The target is a SinR family protein from Alphaproteobacteria, or possibly one domain of it.

Target sequence: MAWYVVSYDLRREISSEDYRALYDTLSGAVDFCWPLESVWIVETPRKPSEVIDILVRAGILDDNDGIIVLEITGYGDFRRVKDAQTAEWLNSHITRV

The site spans two helices, around Glu17 to Gly28 and Glu50 to Ala58, with neighbouring strand and loop residues including Val30, Thr44, Pro45 and Arg46. A 90-residue minibinder meets it mainly through its first and fourth helices.

Starting binder: QIDVVRVVRAVLDFAFPPSPSTRRFLESIVSRFAALLHSGDFEKLREFIESVKKEFEERAKSSDDEESEARRFVRVLSRISRIIRRALRQ

Backbone model:
Amino acid sequence: MAWYVVSYDLRREISSEDYRALYDTLSGAVDFCWPLESVWIVETPRKPSEVIDILVRAGILDDNDGIIVLEITGYGDFRRVKDAQTAEWLNSHITRV
Amino acid sequence: QIDVVRVVRAVLDFAFPPSPSTRRFLESIVSRFAALLHSGDFEKLREFIESVKKEFEERAKSSDDEESEARRFVRVLSRISRIIRRALRQ
């Protein structure tokens, strides 16, 4: 089980149906937070390469899209995330430094 | 272009624990979901997902922090149920 930052660059026009599928797939992680438009924090038993493969097989990523998946230890900081509930989640899940 | 079965498989793949018995059980859920979807019997599909949710909810009631696997499955199945209900409204 590990925590990752998932950051992507979808280089195509995104339909509302595709956006919904993106949300449904990433929110299916064991635990998650969506602090920024193209950045998620997810908890999963999968390796980073497997996370990318899952998104490709689900049709979320195509050949032109970019993505990185980095394991994190939970030390960090944040500012002006999506909303107050997201900030509260981060305050309870990371060690701010 | 993106179908519900592929999304459900992706969600289960994210949450798959390394336990072989749990993996086999979750894989059977996906297989039965796909079969029910292909049959077009959406009422049985809804009933199936609800019965599986109830089973894990009962397992989660006996837990505190030490039964995190059962609570994880309740969260995963709840997400799958929402995905299915949204798809059925279309």

All structures and effects on binding here come from computation, with nothing measured in the laboratory. Each variant is made from and compared with the parent, the best design so far.

## Variant 1

Q: What does lysine in place of binder Arg6 do?

A: It is predicted to be tolerated, and the parent stays. In the first helix, arginine rests against target Ala58, while lysine keeps the positive charge and only grazes target Arg57 and Ala58.

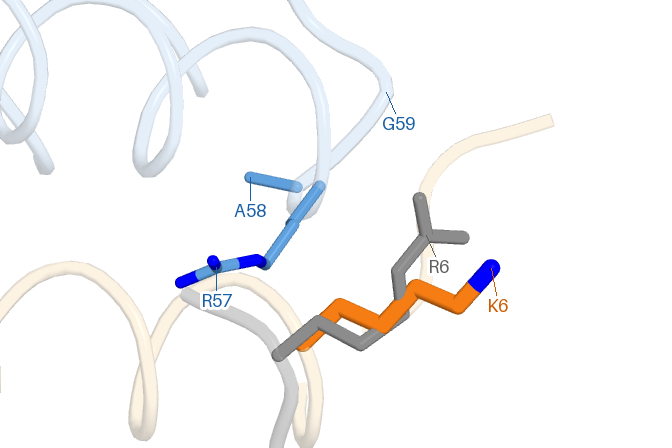
Lysine in place of Arg6 near target Arg57, Ala58 and Gly59, with the old side chain gray, the new one orange and target residues blue. These views use one predicted model apiece and draw its polar contacts as dashes; the text goes by what most predictions agree on, which may be fewer bonds.

## Variant 2

Q: How does alanine in place of binder Phe16 fare?

A: The mutation is predicted to be damaging. This loop phenylalanine only brushes target Pro45 and Arg46, yet the alanine variant cannot be placed reliably on the target. The ring may help shape the loop.

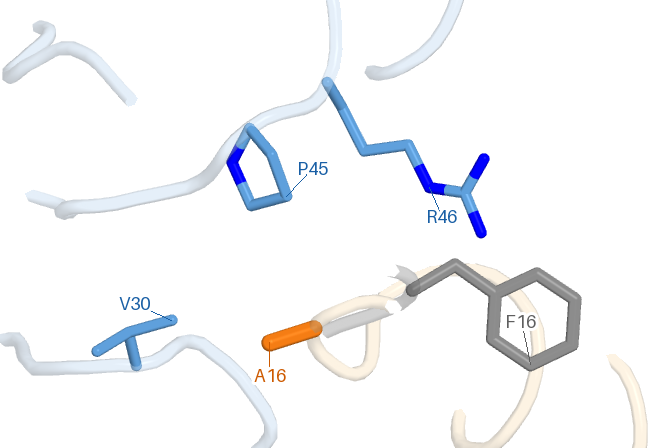
Alanine in place of Phe16, near target Val30, Pro45 and Arg46.

## Variant 3

Q: What about tyrosine in place of binder Pro17?

A: This too is predicted to be damaging. The proline lightly touches target Pro45, and the variant's binding arrangement is uncertain. Proline restricts the backbone, so tyrosine may loosen the loop.

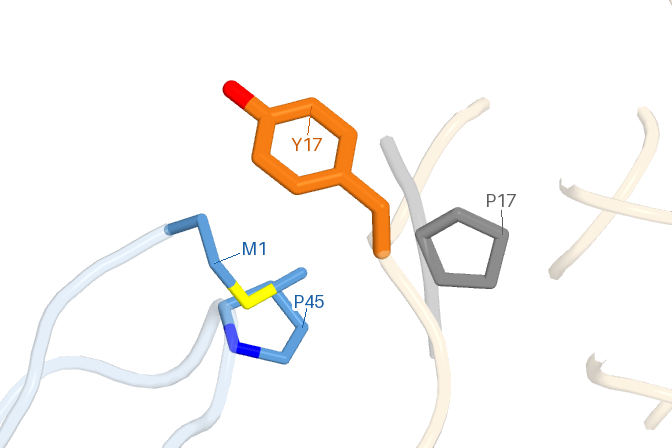
Tyrosine in place of Pro17, near target Met1 and Pro45.

## Variant 4

Q: What follows from serine in place of binder Gln1?

A: Serine is predicted to be advantageous and is carried forward. At the binder's tip, glutamine skims target Glu17 and Asp18, and the smaller serine skims only Glu17. Binder Arg79 also stops packing against target Ser27. These changes do not explain the gain.

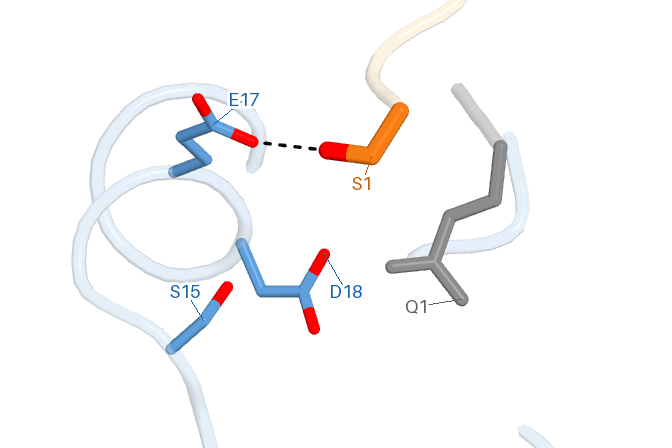
Serine in place of Gln1, near target Ser15, Glu17 and Asp18.

## Variant 5

Q: What is the effect of glycine in place of binder Ser81?

A: It is predicted to be tolerated but is not kept. Neither residue at this fourth-helix position makes a lasting target contact, which may explain the indifference. Binder Arg79 regains its packing against target Ser27.

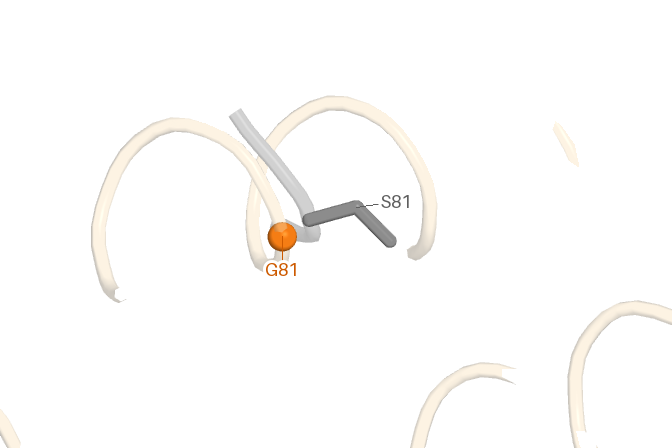
Glycine in place of Ser81, with no target residue close enough to show.

## Variant 6

Q: How does glutamate in place of binder Arg72 compare?

A: It is predicted to be severely damaging. The fourth-helix arginine lies against target Val30, and with glutamate no dependable complex emerges. The shorter reach, the reversed charge or both could be responsible.

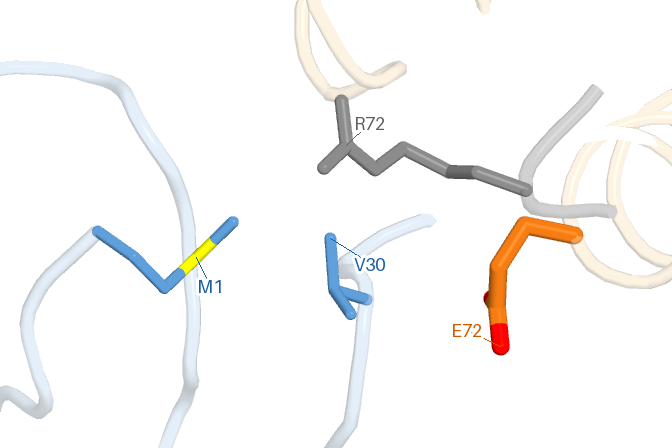
Glutamate in place of Arg72, near target Met1 and Val30.

## Variant 7

Q: What happens with lysine in place of binder Ile2?

A: Lysine is predicted to be damaging. In the opening loop, isoleucine sits against target Glu17 and Ala21, whereas the variant's placement is doubtful. Despite nearby acidic residues, nonpolar packing seems more useful here than positive charge.

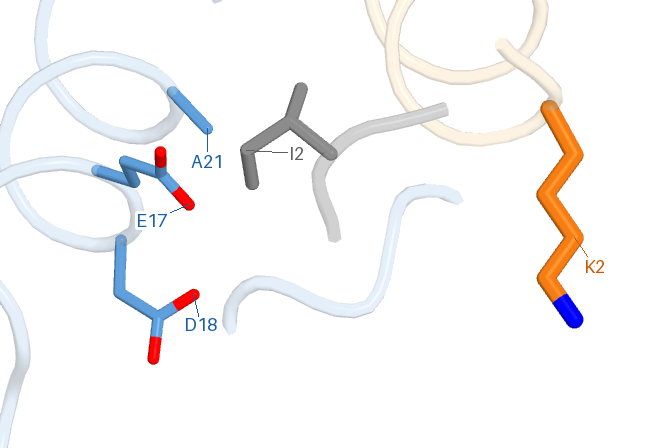
Lysine in place of Ile2, overlaid on the parent's pose near target Glu17, Asp18 and Ala21.

## Variant 8

Q: What do phenylalanine in place of binder Ala15 and tyrosine in place of binder Ile83 do together?

A: The pair is predicted to be highly damaging. Ala15 in the first helix grazes target Gly28, Val30 and Pro45, and Ile83 in the fourth leans on target Asp24. The variant has no trustworthy pose. Either ring might crowd the interface, but their effects cannot be separated.

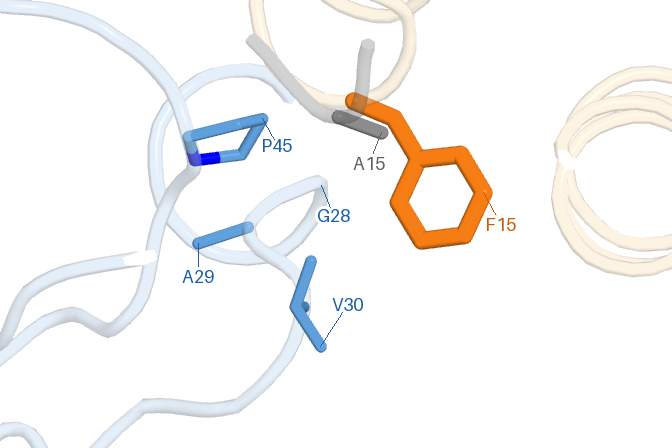
Phenylalanine in place of Ala15, near target Gly28, Ala29, Val30 and Pro45.

## Variant 9

Q: What comes of glutamine in place of binder Asp13?

A: The mutation is predicted to be advantageous and joins the parent. This first-helix position loses its salt bridge to target Arg46 but keeps a backbone hydrogen bond to that residue and its packing against target Ile54. Binder Ile2 gains a backbone hydrogen bond to target Asp18. A neutral amide may suit nonpolar Ile54 better than a carboxylate does.

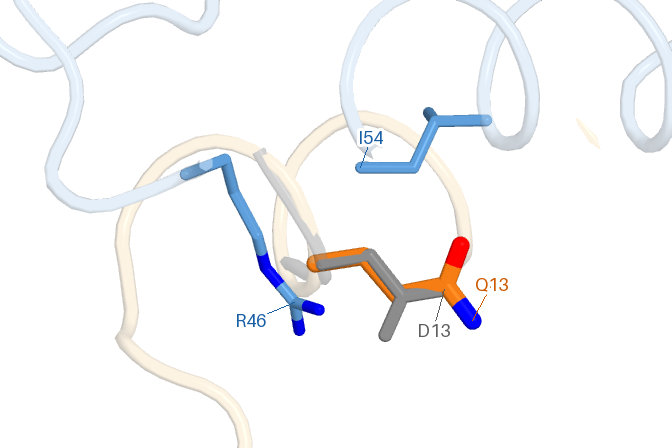
Glutamine in place of Asp13, near target Arg46 and Ile54.

## Variant 10

Q: How does glutamate in place of binder Arg6 fare?

A: It is predicted to be damaging. Packing against target Ala58 gives way to a salt bridge with target Arg57, but binder Arg9 now lies near that same positive residue. Binder Ile2 also loses its hydrogen bond to target Asp18 and its contacts with target Gly59 and Ile60. These costs plausibly outweigh the new bridge.

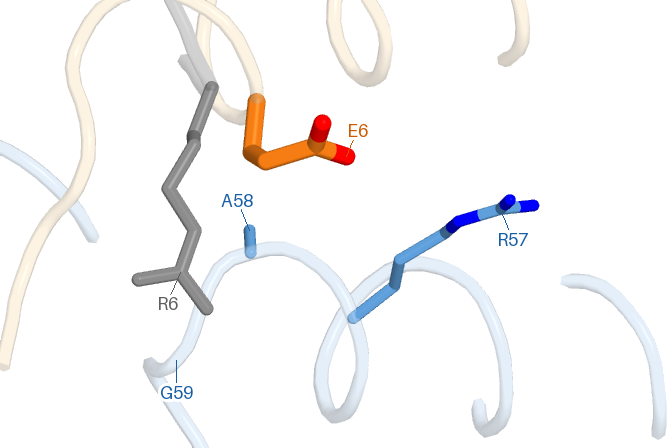
Glutamate in place of Arg6, near target Arg57, Ala58 and Gly59.

## Variant 11

Q: What does tyrosine in place of binder Arg72 do?

A: Tyrosine is predicted to be severely damaging. Arginine contacts target Val30, while the variant is too uncertainly placed to assign contacts. A rigid ring may substitute poorly for a long, flexible, positive side chain.

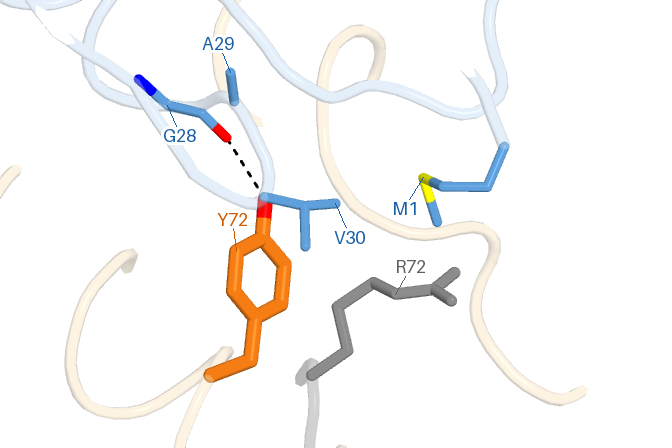
Tyrosine in place of Arg72, near target Met1, Gly28, Ala29 and Val30.

## Variant 12

Q: What about threonine in place of binder Ser19 together with tyrosine in place of binder Arg72?

A: This combination is predicted to be highly damaging. Loop position 19 has no stable target contact either way. Tyr72 touches target Ala29 and Val30 and hydrogen-bonds to the backbone of target Gly28. However, binder Ile2, Val11 and Pro18 lose interactions with target Asp18, Gly28 and Arg46, respectively. Given its effect alone, tyrosine is the likely cause.

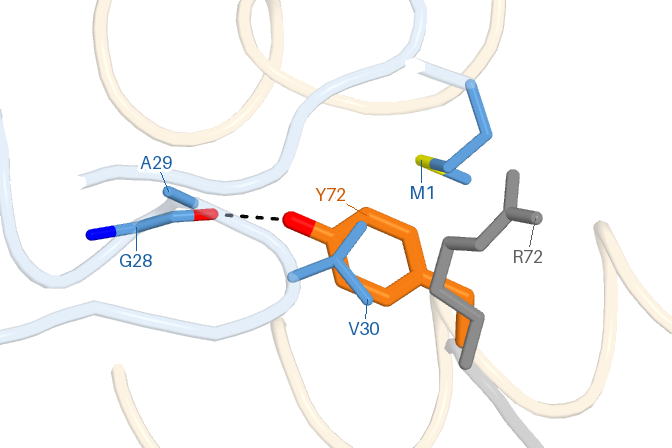
Tyrosine in place of Arg72, with target Met1, Gly28, Ala29 and Val30.

## Variant 13

Q: What is the effect of methionine in place of binder Phe14?

A: Methionine is predicted to be strongly advantageous and is kept. Both residues at this first-helix position contact target Ala29, Val51 and Ile54 and form a backbone hydrogen bond to target Thr44. Methionine trades packing against target Leu26 for Thr25 and Thr44.

Nearby, binder Ala10 gains contact with target Thr25, and binder Val11 shifts from target Gly28 to Asp24. Binder Arg79 regains packing with target Ser27, although it and binder Ile2 lose hydrogen bonds to target Ala29 and Asp18, respectively. The flexible side chain probably fits this largely nonpolar pocket better than a ring, letting the helix settle.

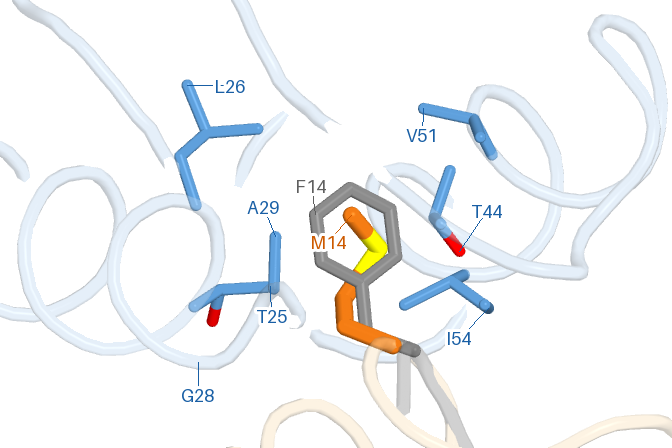
Methionine in place of Phe14, among target Thr25, Leu26, Ala29, Thr44, Val51 and Ile54.

## Variant 14

Q: With Met14 in the parent, how does tyrosine in place of binder Arg72 fare?

A: Again it is predicted to be severely damaging. Tyrosine keeps the contact with target Val30 and bonds to the backbone of target Gly28. Despite other new contacts, binder Met14 loses its hydrogen bond and packing with target Thr44, and binder Val7 leaves target Ala21. The ring may disturb how the first helix sits.

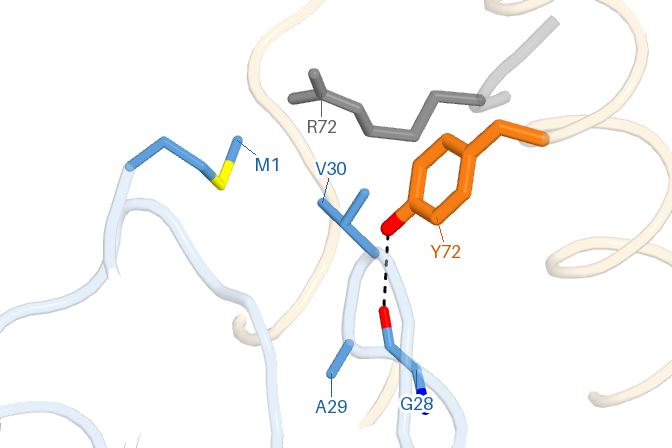
Tyrosine in place of Arg72, beside target Met1, Gly28, Ala29 and Val30.

## Variant 15

Q: What happens with leucine in place of binder Phe16?

A: Leucine is predicted to be highly damaging. The backbone hydrogen bond to target Arg46 survives, while binder Pro18 moves from target Arg46 to Glu50. That hardly explains so large an effect, but together with the alanine result it suggests that the loop depends on the ring.

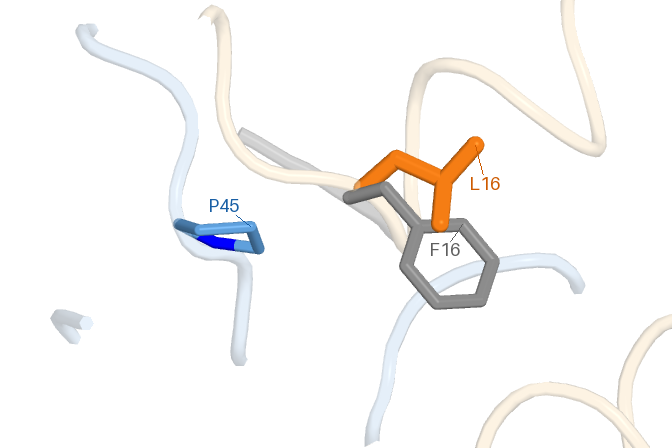
Leucine in place of Phe16, near target Pro45.

## Variant 16

Q: What do lysine in place of binder Arg6 and isoleucine in place of binder Arg79 do together?

A: They are predicted to be advantageous, and both are carried forward. Lysine maintains the contact with target Ala58. In the fourth helix, Arg79 packs against and hydrogen-bonds to target Ser27, whereas isoleucine merely brushes target Asp24, Ser27 and Gly28. Binder Ile2 exchanges target Gly59 and Ile60 for packing and a backbone hydrogen bond with Glu17, and binder Met14 shifts from target Thr25 to Gly28.

Lysine alone makes little difference in an earlier parent, which hints at a role for isoleucine, but the gain can be assigned only to the pair.

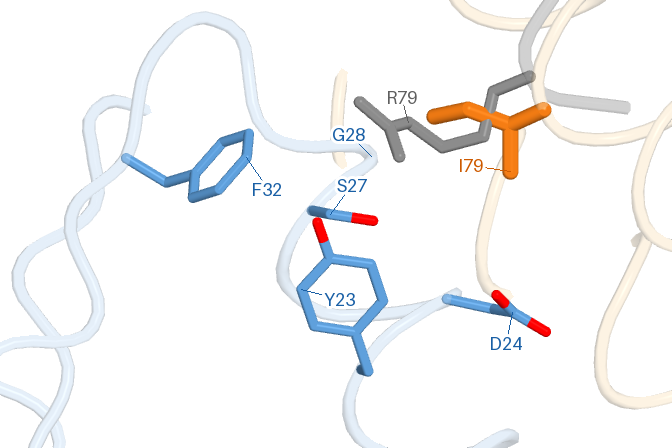
Isoleucine in place of Arg79, near target Tyr23, Asp24, Ser27, Gly28 and Phe32.

## Variant 17

Q: What follows from tyrosine in place of binder Arg72 with aspartate in place of binder Ser78?

A: The pair is predicted to be severely damaging. Position 78 in the fourth helix has no persistent target contact before or after. Tyrosine again engages target Gly28 and Val30, while binder Met14 loses its hydrogen bond to target Thr44 and swaps target Val51 for Thr25. A backbone hydrogen bond to target Arg46 passes from binder Phe16 to Ala15. The resemblance to variant 14 points to tyrosine as the probable cause.

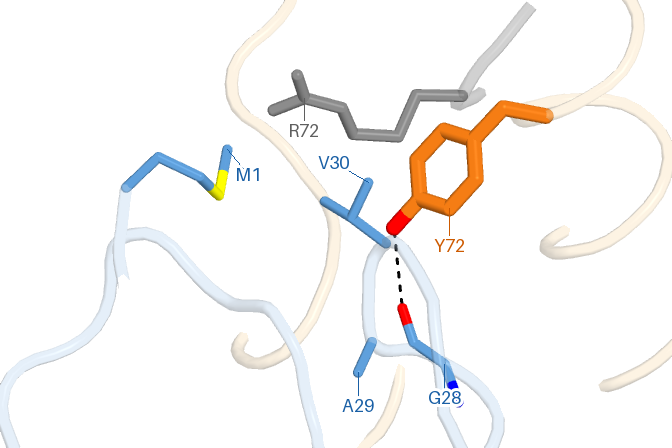
Tyrosine in place of Arg72, alongside target Met1, Gly28, Ala29 and Val30.

## What this target wants

The best design is variant 16, whose interface is confidently modelled and predicted to be far better than the starting one. It carries Ser1, Lys6, Gln13, Met14 and Ile79.

Final binder: SIDVVKVVRAVLQMAFPPSPSTRRFLESIVSRFAALLHSGDFEKLREFIESVKKEFEERAKSSDDEESEARRFVRVLSIISRIIRRALRQ

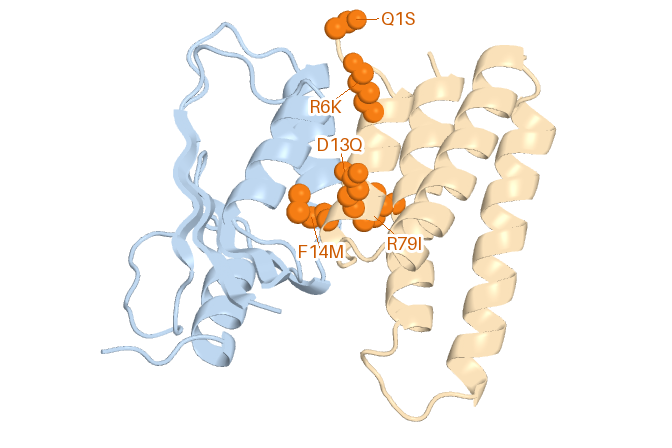
The final complex, with the target pale blue, the binder pale orange and side chains that differ from the start as orange spheres.

In the binder's first helix, the predictions favor flexible, nonpolar methionine at position 14, against target Gly28, Ala29, Val51 and Ile54, with neutral glutamine at 13. Backbone hydrogen bonds tie binder Met14 to target Thr44, and binder Gln13 and Phe16 to target Arg46. Toward the binder's tip, they favor small serine at 1, nonpolar isoleucine at 2 and a long positive side chain at 6.

In the fourth helix, they favor Arg72 against target Val30, and Ile79 when paired with Lys6. In the final model, binder Arg75 bonds to the target backbone from Ser27 to Ala29, while binder Arg82 and Arg86 form salt bridges with target Asp24 and binder Ile83 packs against it. No variant isolates those four positions.

The predictions argue against glutamate at binder position 6, lysine at 2, tyrosine or glutamate at 72, smaller side chains at 16, tyrosine at 17, and aromatic rings at 15 and 83 together. A new salt bridge or hydrogen bond can accompany a worse prediction, so each needs weighing against changes across the whole interface.